Reshaping a minibinder for acyl-CoA thioester hydrolase

The site on this acyl-CoA thioester hydrolase poses a mixed chemical problem. It offers strand backbone that can take hydrogen bonds, nonpolar side chains that favor burial, and charged groups that need either water or a partner. A 75-residue minibinder had to accommodate them all.

Target sequence: MGETSDPRGDLTVRTIAMPADTNANGDIFGGWVMSQMDQAGGIAGVDQAQGRVVTVAVDAMTFIRPVRVGDVLCVYTRVESVGRTSMKIQVEAWARRFRTKLREKVTEATFTFVAIDDDGRPRRLPKPEPESSSPEP

Starting binder sequence: DESFDELFDRVLELLGELIEKGRNRRAAELLGNVTYFARSDGTSSVKATWEGPQIILSNAEQLEKFIEKLEKELQ

Predicted starting complex, target first:
Amino acid sequence: MGETSDPRGDLTVRTIAMPADTNANGDIFGGWVMSQMDQAGGIAGVDQAQGRVVTVAVDAMTFIRPVRVGDVLCVYTRVESVGRTSMKIQVEAWARRFRTKLREKVTEATFTFVAIDDDGRPRRLPKPEPESSSPEP
Amino acid sequence: DESFDELFDRVLELLGELIEKGRNRRAAELLGNVTYFARSDGTSSVKATWEGPQIILSNAEQLEKFIEKLEKELQ
């Protein structure tokens, strides 16, 4: 039961790794992959917070497999928990390989975002709504 | 929606062709990253840079025009 063959979460970002994103050895920068994951987490965070968010922490960042030029990076997000002002968002990056078209996980991490107001101060998050529009106790 | 997603798949194919044909420097000079974003409300958009400032492509017509520019680069 170790591995899953399918991504977890919602597809949030898709982009292709370009030659400009390589280091001196021709490998795609790990930092570039991290930035795509942060963008995806930020989108999911803005949607959850209905407003501005900032990244405050990244936990358990694991670079599992390299990304190569021409791979399509597909980034999936799942809101893991919602606190008073913060959210933990699980982020998985998968690559569809340029030649083989096979998909495999390349990186995963948990990102913590904080909702902020126009002055940059932490802001209270909306509480999750039930399926009906009834207010929560 | 579905047609927007299919059009973005076409964008990915065209960018792959530019890479394969050794046109990757041209793509880098004209384009920054070309990135598809999906929102929780089901809407999608593409953020791209082409010969200038970043643009947002939010519908099929805009993405079709972007595809035409990419196709021109391959010819």

All structures and effects here were computed by comparing predicted interfaces, and none was measured. Each trial altered the template, meaning the best design so far. Residues belong to the binder unless labelled as the target's.

Trial 1. F8Y+V34F+A38G+R39H altered the first helix and first strand. F8 had rested against target R14, V34 and A38 had made backbone hydrogen bonds to target T15 and T12, and R39 had formed a salt bridge with target D47. The predicted binding outlook was strongly negative. No reliable complex emerged, so the cause was uncertain, though glycine loosens strands and mostly neutral histidine replaces arginine's charge poorly.

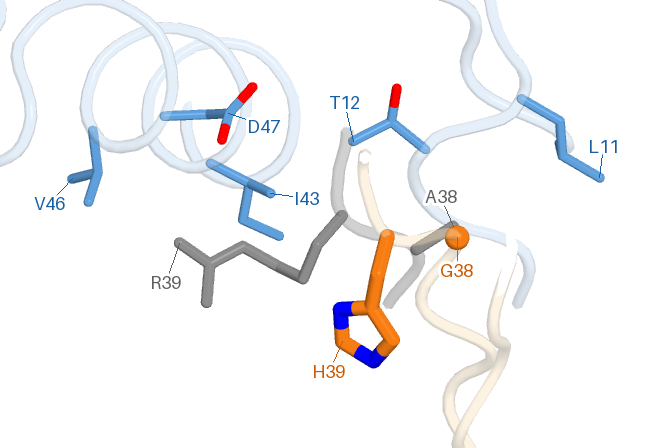
A38G and R39H are shown near target T12, I43 and D47, with old side chains gray, new ones orange and target residues blue. Dashes in these pictures mark polar contacts in a single prediction; a bond that most other predictions lack is treated as absent in the text.

Trial 2. F8V+V34I+A38H revisited the residues beside target R14, T15 and T12. Predicted binding went down sharply. V8 and I34 kept their contacts, but H38 lost the backbone pairing with target T12, and T35 let go of target T15. The strand pairing may have been disturbed, and a new salt bridge from D9 to target R96 did not compensate.

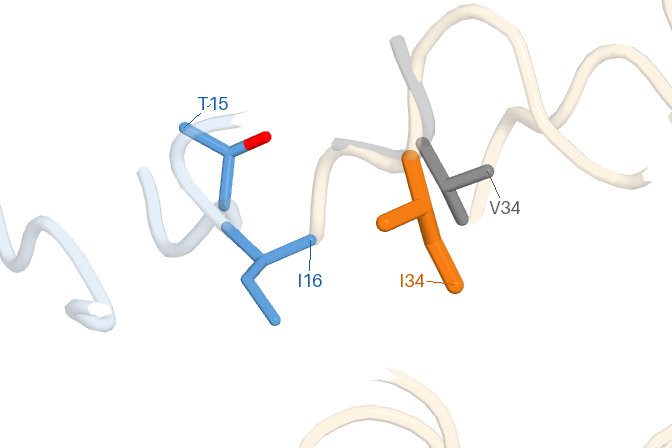
V34I is shown with target T15 and I16.

Trial 3. L12M+L15I+R39E replaced two helix leucines that lay on target I16, with L12 also reaching target V72, and reversed the charge facing target D47. Against the template, the variant ranked far lower for predicted binding. It could not be placed with confidence. Repulsion between E39 and target D47 was one plausible cause, poorer helix packing another.

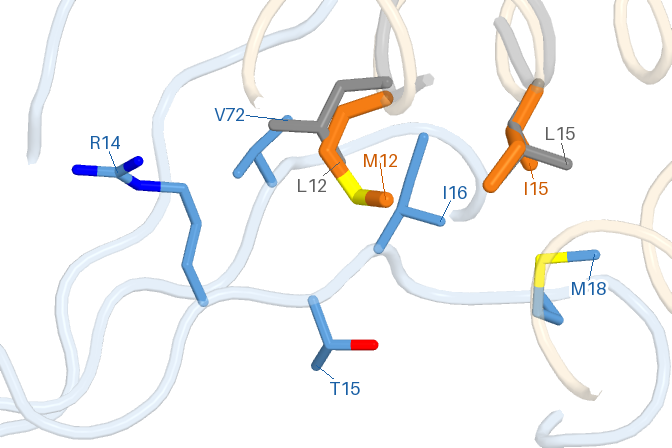
L12M and L15I are shown with target I16, M18 and V72.

Trial 4. Y36R+F37V+A38N changed consecutive strand residues. Y36 had paired with the backbone of target R14 and leaned on that residue, F37 had touched target V13, Q39 and I43, and A38 had paired with target T12. This left a weaker predicted binder. The backbone bonds survived, N38 added one to target L11, and V37 reached only target I43. R36 put a positive charge beside target R14, a likely penalty.

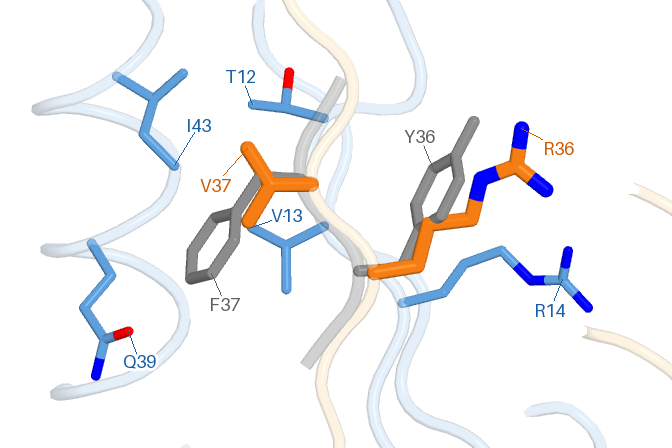
F37V and Y36R are shown with target V13, R14, Q39 and I43.

Trial 5. In G16Q+K21Q+F37I+E73A, helix residue G16 had only grazed target I16 and F98, while F37 had lain against target V13, Q39 and I43. K21 and E73 had no lasting target contact. Interaction was predicted to be favored, and the variant became the template. Q16 settled against target I16 and F98 and hydrogen-bonded to the backbone of target G70, while I37 touched only target I43. Filling the space beside glycine with a helix-friendly residue may have helped, though no replacement was tested alone.

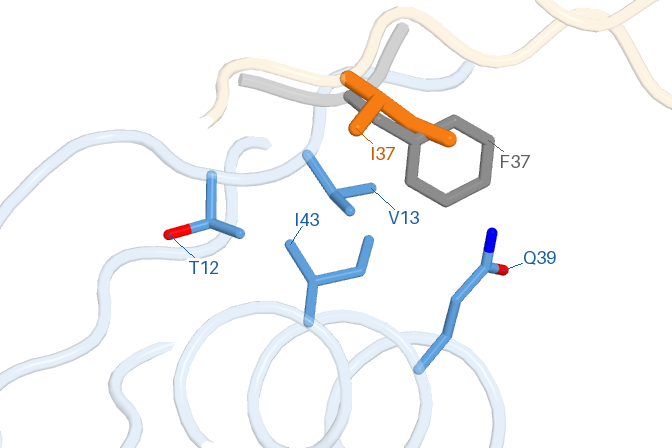
F37I is shown with target V13, Q39 and I43.

Trial 6. L15M+A27L+L74V made one replacement in each helix. L15 had touched target I16, whereas A27 and L74 had no persistent partner. The computed verdict was beneficial, and these replacements were also carried forward. M15 spanned target I16 and M18, and L27 also met target M18, which I19 no longer touched. V74 stayed clear of the target. Longer nonpolar side chains probably covered that methionine better.

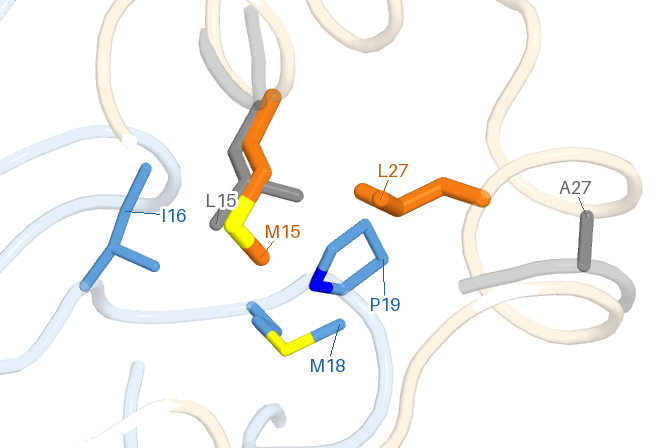
L15M and A27L are shown with target I16, M18 and P19.

Trial 7. D5N+L12F+I19P+L27E addressed the helical face. In the template, D5 had a salt bridge to target R14, L12 lay on target I16 and V72, I19 on target V69 and F98, and L27 on target M18. The outlook for predicted binding was very poor. With no dependable pose, the causes could only be guessed: proline disrupts helices, and glutamate is a poor partner for methionine.

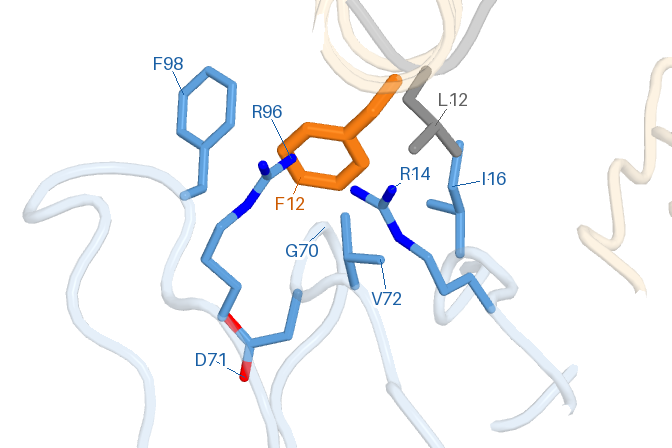
L12F is shown with target R14, I16 and V72.

Trial 8. N24D+A28K+K69E altered charges on the second and third helices. Only N24 had a steady partner, target P19. Modelled binding went down. D24 still touched target P19, K28 gained contact with target A20, and E69 remained away from the interface. These contacts did not explain the decline.

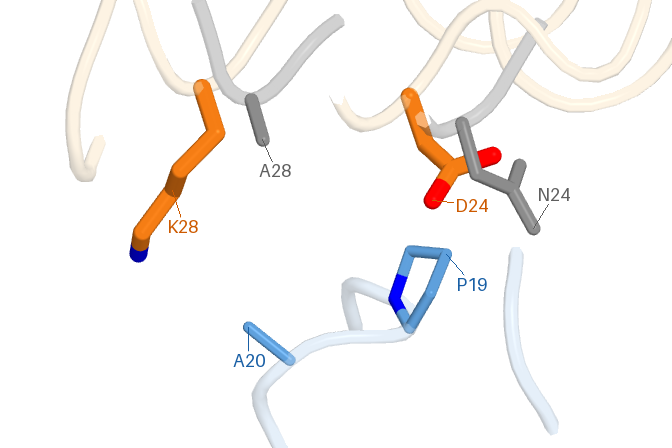
N24D and A28K are shown with target P19 and A20.

Trial 9. Y36R+A38V+R39D+S40A ran along the strand into the next loop. Y36 and A38 had paired with target R14 and T12, R39 had touched target I43 and bridged to target D47, and S40 had hydrogen-bonded to that same aspartate. The variant fell far below the template in predicted binding. Backbone pairing held, but R36 again sat near target R14, and both the salt bridge and the hydrogen bonds to target D47 vanished. Losing these polar partners probably added to the repulsion.

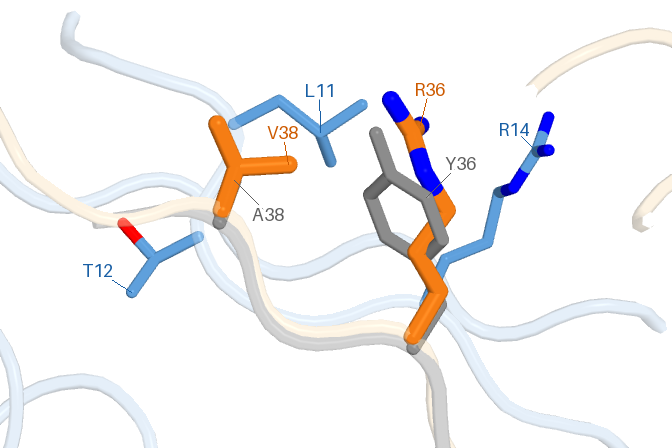
Y36R and A38V are shown with target L11, T12 and R14.

Trial 10. E13D+M15L+S40K changed E13, which had no regular contact, M15, which covered target I16 and M18, and S40, which hydrogen-bonded to target D47. The result was a weaker binder in the prediction. L15 no longer reached target M18. K40 kept the backbone bond to target D47 but lost serine's other hydrogen bond and formed no salt bridge. Either loss could have mattered, and an opposite charge nearby did not guarantee an ion pair.

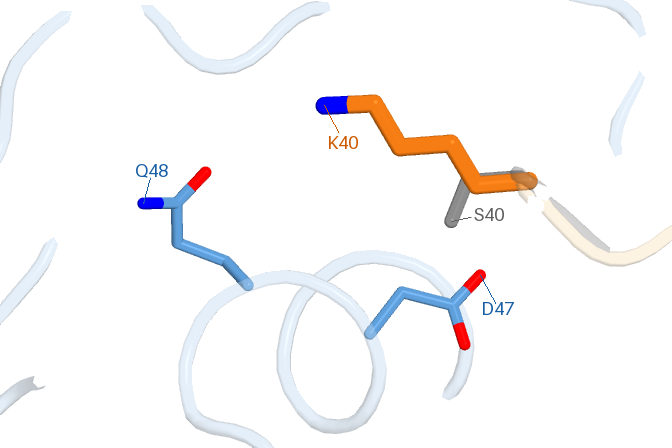
S40K is shown with target D47 and Q48.

Trial 11. In M15Q+I19P+T35V, M15 had contacted target I16 and M18, I19 target V69 and F98, and T35 target V13. Interaction was predicted to be strongly disfavored. Q15 and V35 kept their partners, but the new proline touched target P19 instead, and N24 and L27 lost their contacts. Proline lacks the amide hydrogen that a helix needs, so it may have distorted this region.

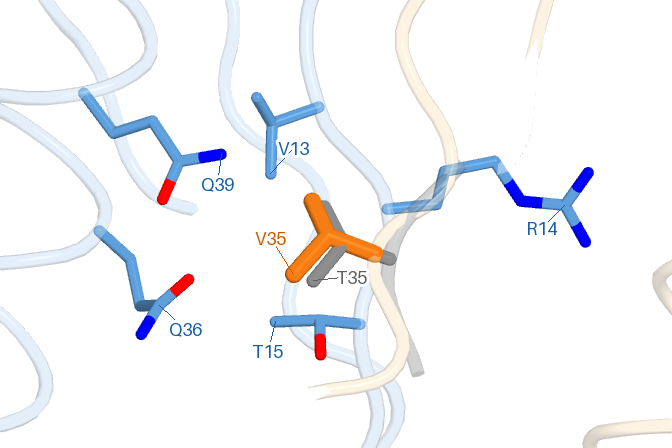
T35V is shown with target V13, R14 and T15.

Trial 12. F8I+D9E+G32Q replaced F8, which lay against target R14, D9, which formed a salt bridge to it, and G32, which just brushed target M18. The computed verdict was strongly detrimental. E9 bridged to both target R14 and R96, but I8 scarcely reached the former, and Q32 gained nothing. A flat aromatic ring may suit arginine better than a branched side chain does, although glutamine could also have strained a backbone position suited to glycine.

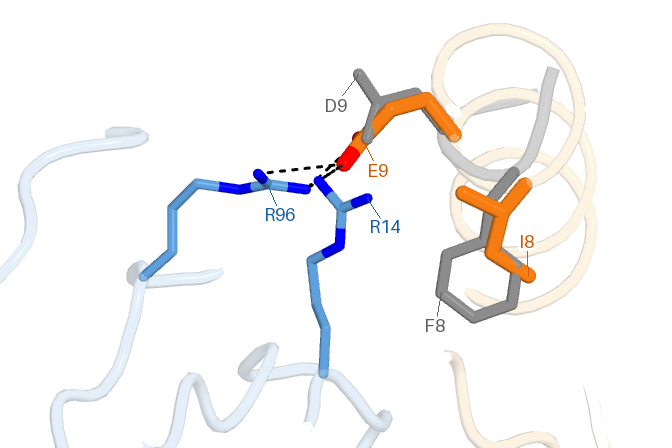
D9E and F8I are shown with target R14 and R96.

Trial 13. D9F+Q16A+Y36F changed D9 and Y36, both partners of target R14, and Q16, which touched target F98 and hydrogen-bonded to target G70. The predicted outlook for binding was heavily negative. The complex was too uncertain to read. Each replacement removed a polar group, and the first two could not have preserved the salt bridge or the side-chain hydrogen bond, which may explain the loss.

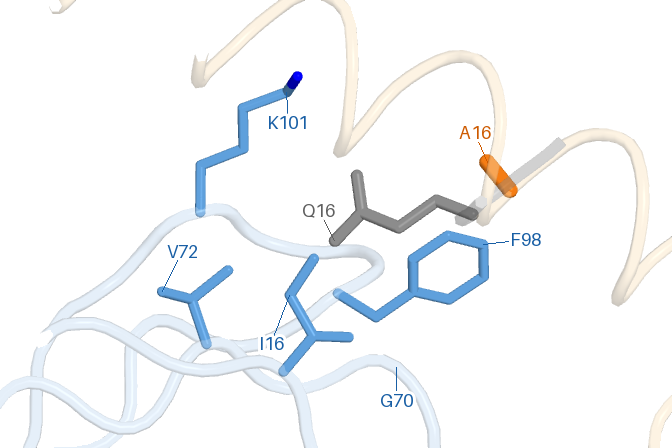
Q16A is shown with target I16, G70 and F98.

Trial 14. L12D+L31F+A38V altered L12 on target I16 and V72, loop residue L31 at the fringe of target M18, and A38 opposite target T12. Expected binding dropped steeply. D12 gained salt bridges to target R14 and R96 while still lying on the nonpolar pair. F31 had no steady contact, and V38 kept its backbone bond. Stripping water from a carboxylate on a greasy surface may have cost more than the bridges repaid.

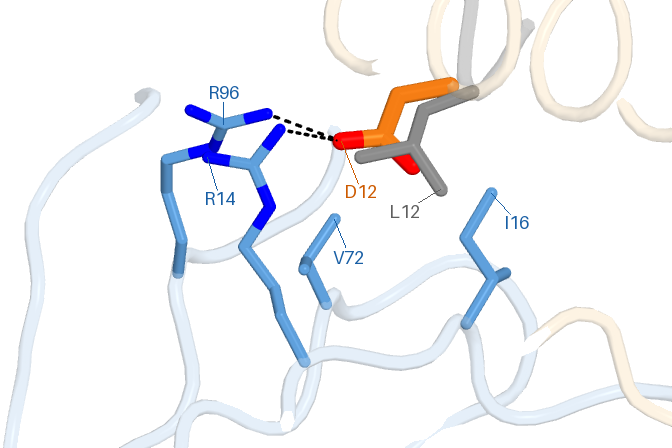
L12D is shown with target R14, I16, V72 and R96.

Trial 15. F8W+L12F+Q16M+L31F replaced residues beside target R14 (F8), I16 and V72 (L12), G70 and F98 (Q16), and M18 (L31, marginally). Compared with the template, predicted binding ranked much lower. No trustworthy arrangement was found. The larger rings may have crowded the interface or the fold, and methionine could not supply glutamine's hydrogen bond.

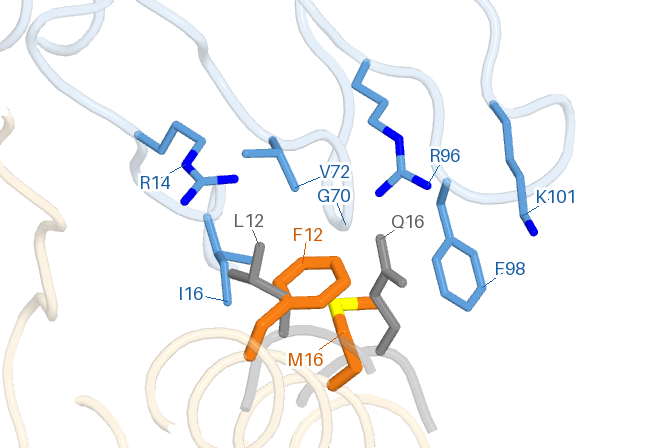
Q16M and L12F are shown with target I16, G70, V72 and F98.

Trial 16. D5Q+I19M+L27I+A38Q changed the salt bridge from D5 to target R14, the packing of I19 on target V69 and F98 and of L27 on target M18, and the residue paired with target T12. This left the binder weaker by prediction. M19 additionally reached target I16 and G70, I27 kept its partner, and Q38 added packing on target T12. However, Q5 lost the salt bridge and T35 left target V13, which may have outweighed the additions.

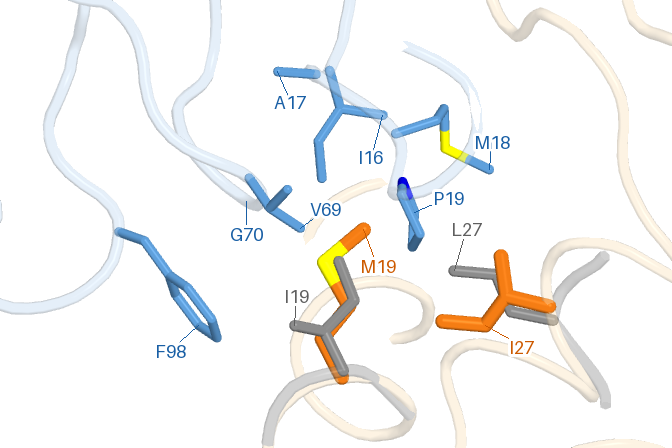
I19M and L27I are shown with target I16, M18, V69 and F98.

Trial 17. D5G+Y36G+A38G removed the side chains of D5 and Y36, both against target R14, and of A38, paired with target T12. Interaction was computed to be heavily disfavored, and no convincing pose resulted. Glycine can still make backbone hydrogen bonds, but it probably left the strand too flexible and target R14 too bare.

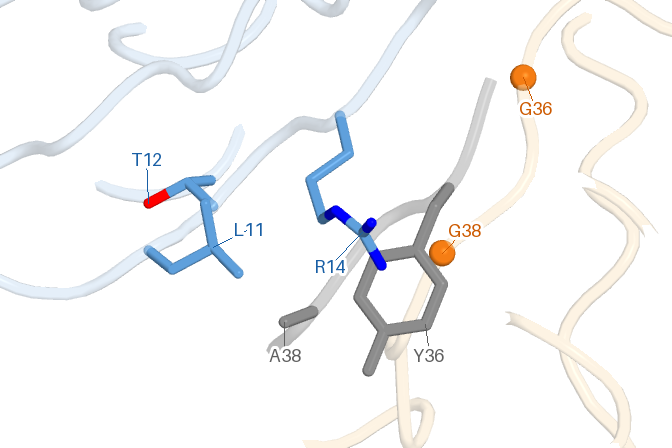
Y36G and A38G are shown with target L11, T12 and R14, with the variant laid onto the template's pose.

The best design came from trial 6 and carried L15M+G16Q+K21Q+A27L+F37I+E73A+L74V. Its predicted binding was far better than that of the start, and its modelled interface was confident.

Final binder sequence: DESFDELFDRVLELMQELIEQGRNRRLAELLGNVTYIARSDGTSSVKATWEGPQIILSNAEQLEKFIEKLEKAVQ

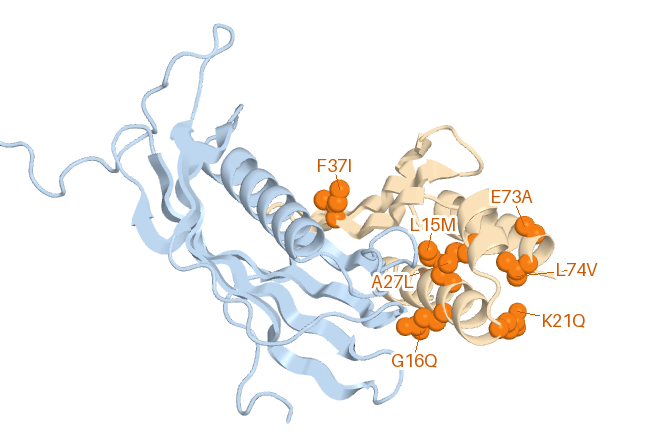
The final complex is shown with the target pale blue, the binder pale orange and side chains that differ from the start as orange spheres.

Because replacements came in groups, individual preferences remain inferences. The predictions favor a strand, residues 34 to 38, that hydrogen-bonds along target T12 to T15, with small alanine at 38 and isoleucine at 37 against target I43. They favor surrounding target R14 with acidic D5 and D9 and aromatic F8 and Y36, and meeting target D47 with positive R39 and hydrogen-bonding S40. E20 supplies a further salt bridge, to target R99.

On the helical face, they favor aliphatic L12, M15, I19 and L27 over target I16, M18, V69, V72 and F98, with Q16 reaching the backbone of target G70. They argue against like charges beside target R14 or D47, proline at 19, glycine at 36 or 38, and charge or aromatic bulk at 12. Extra salt bridges did not rescue predicted binding when existing packing or pairing was compromised.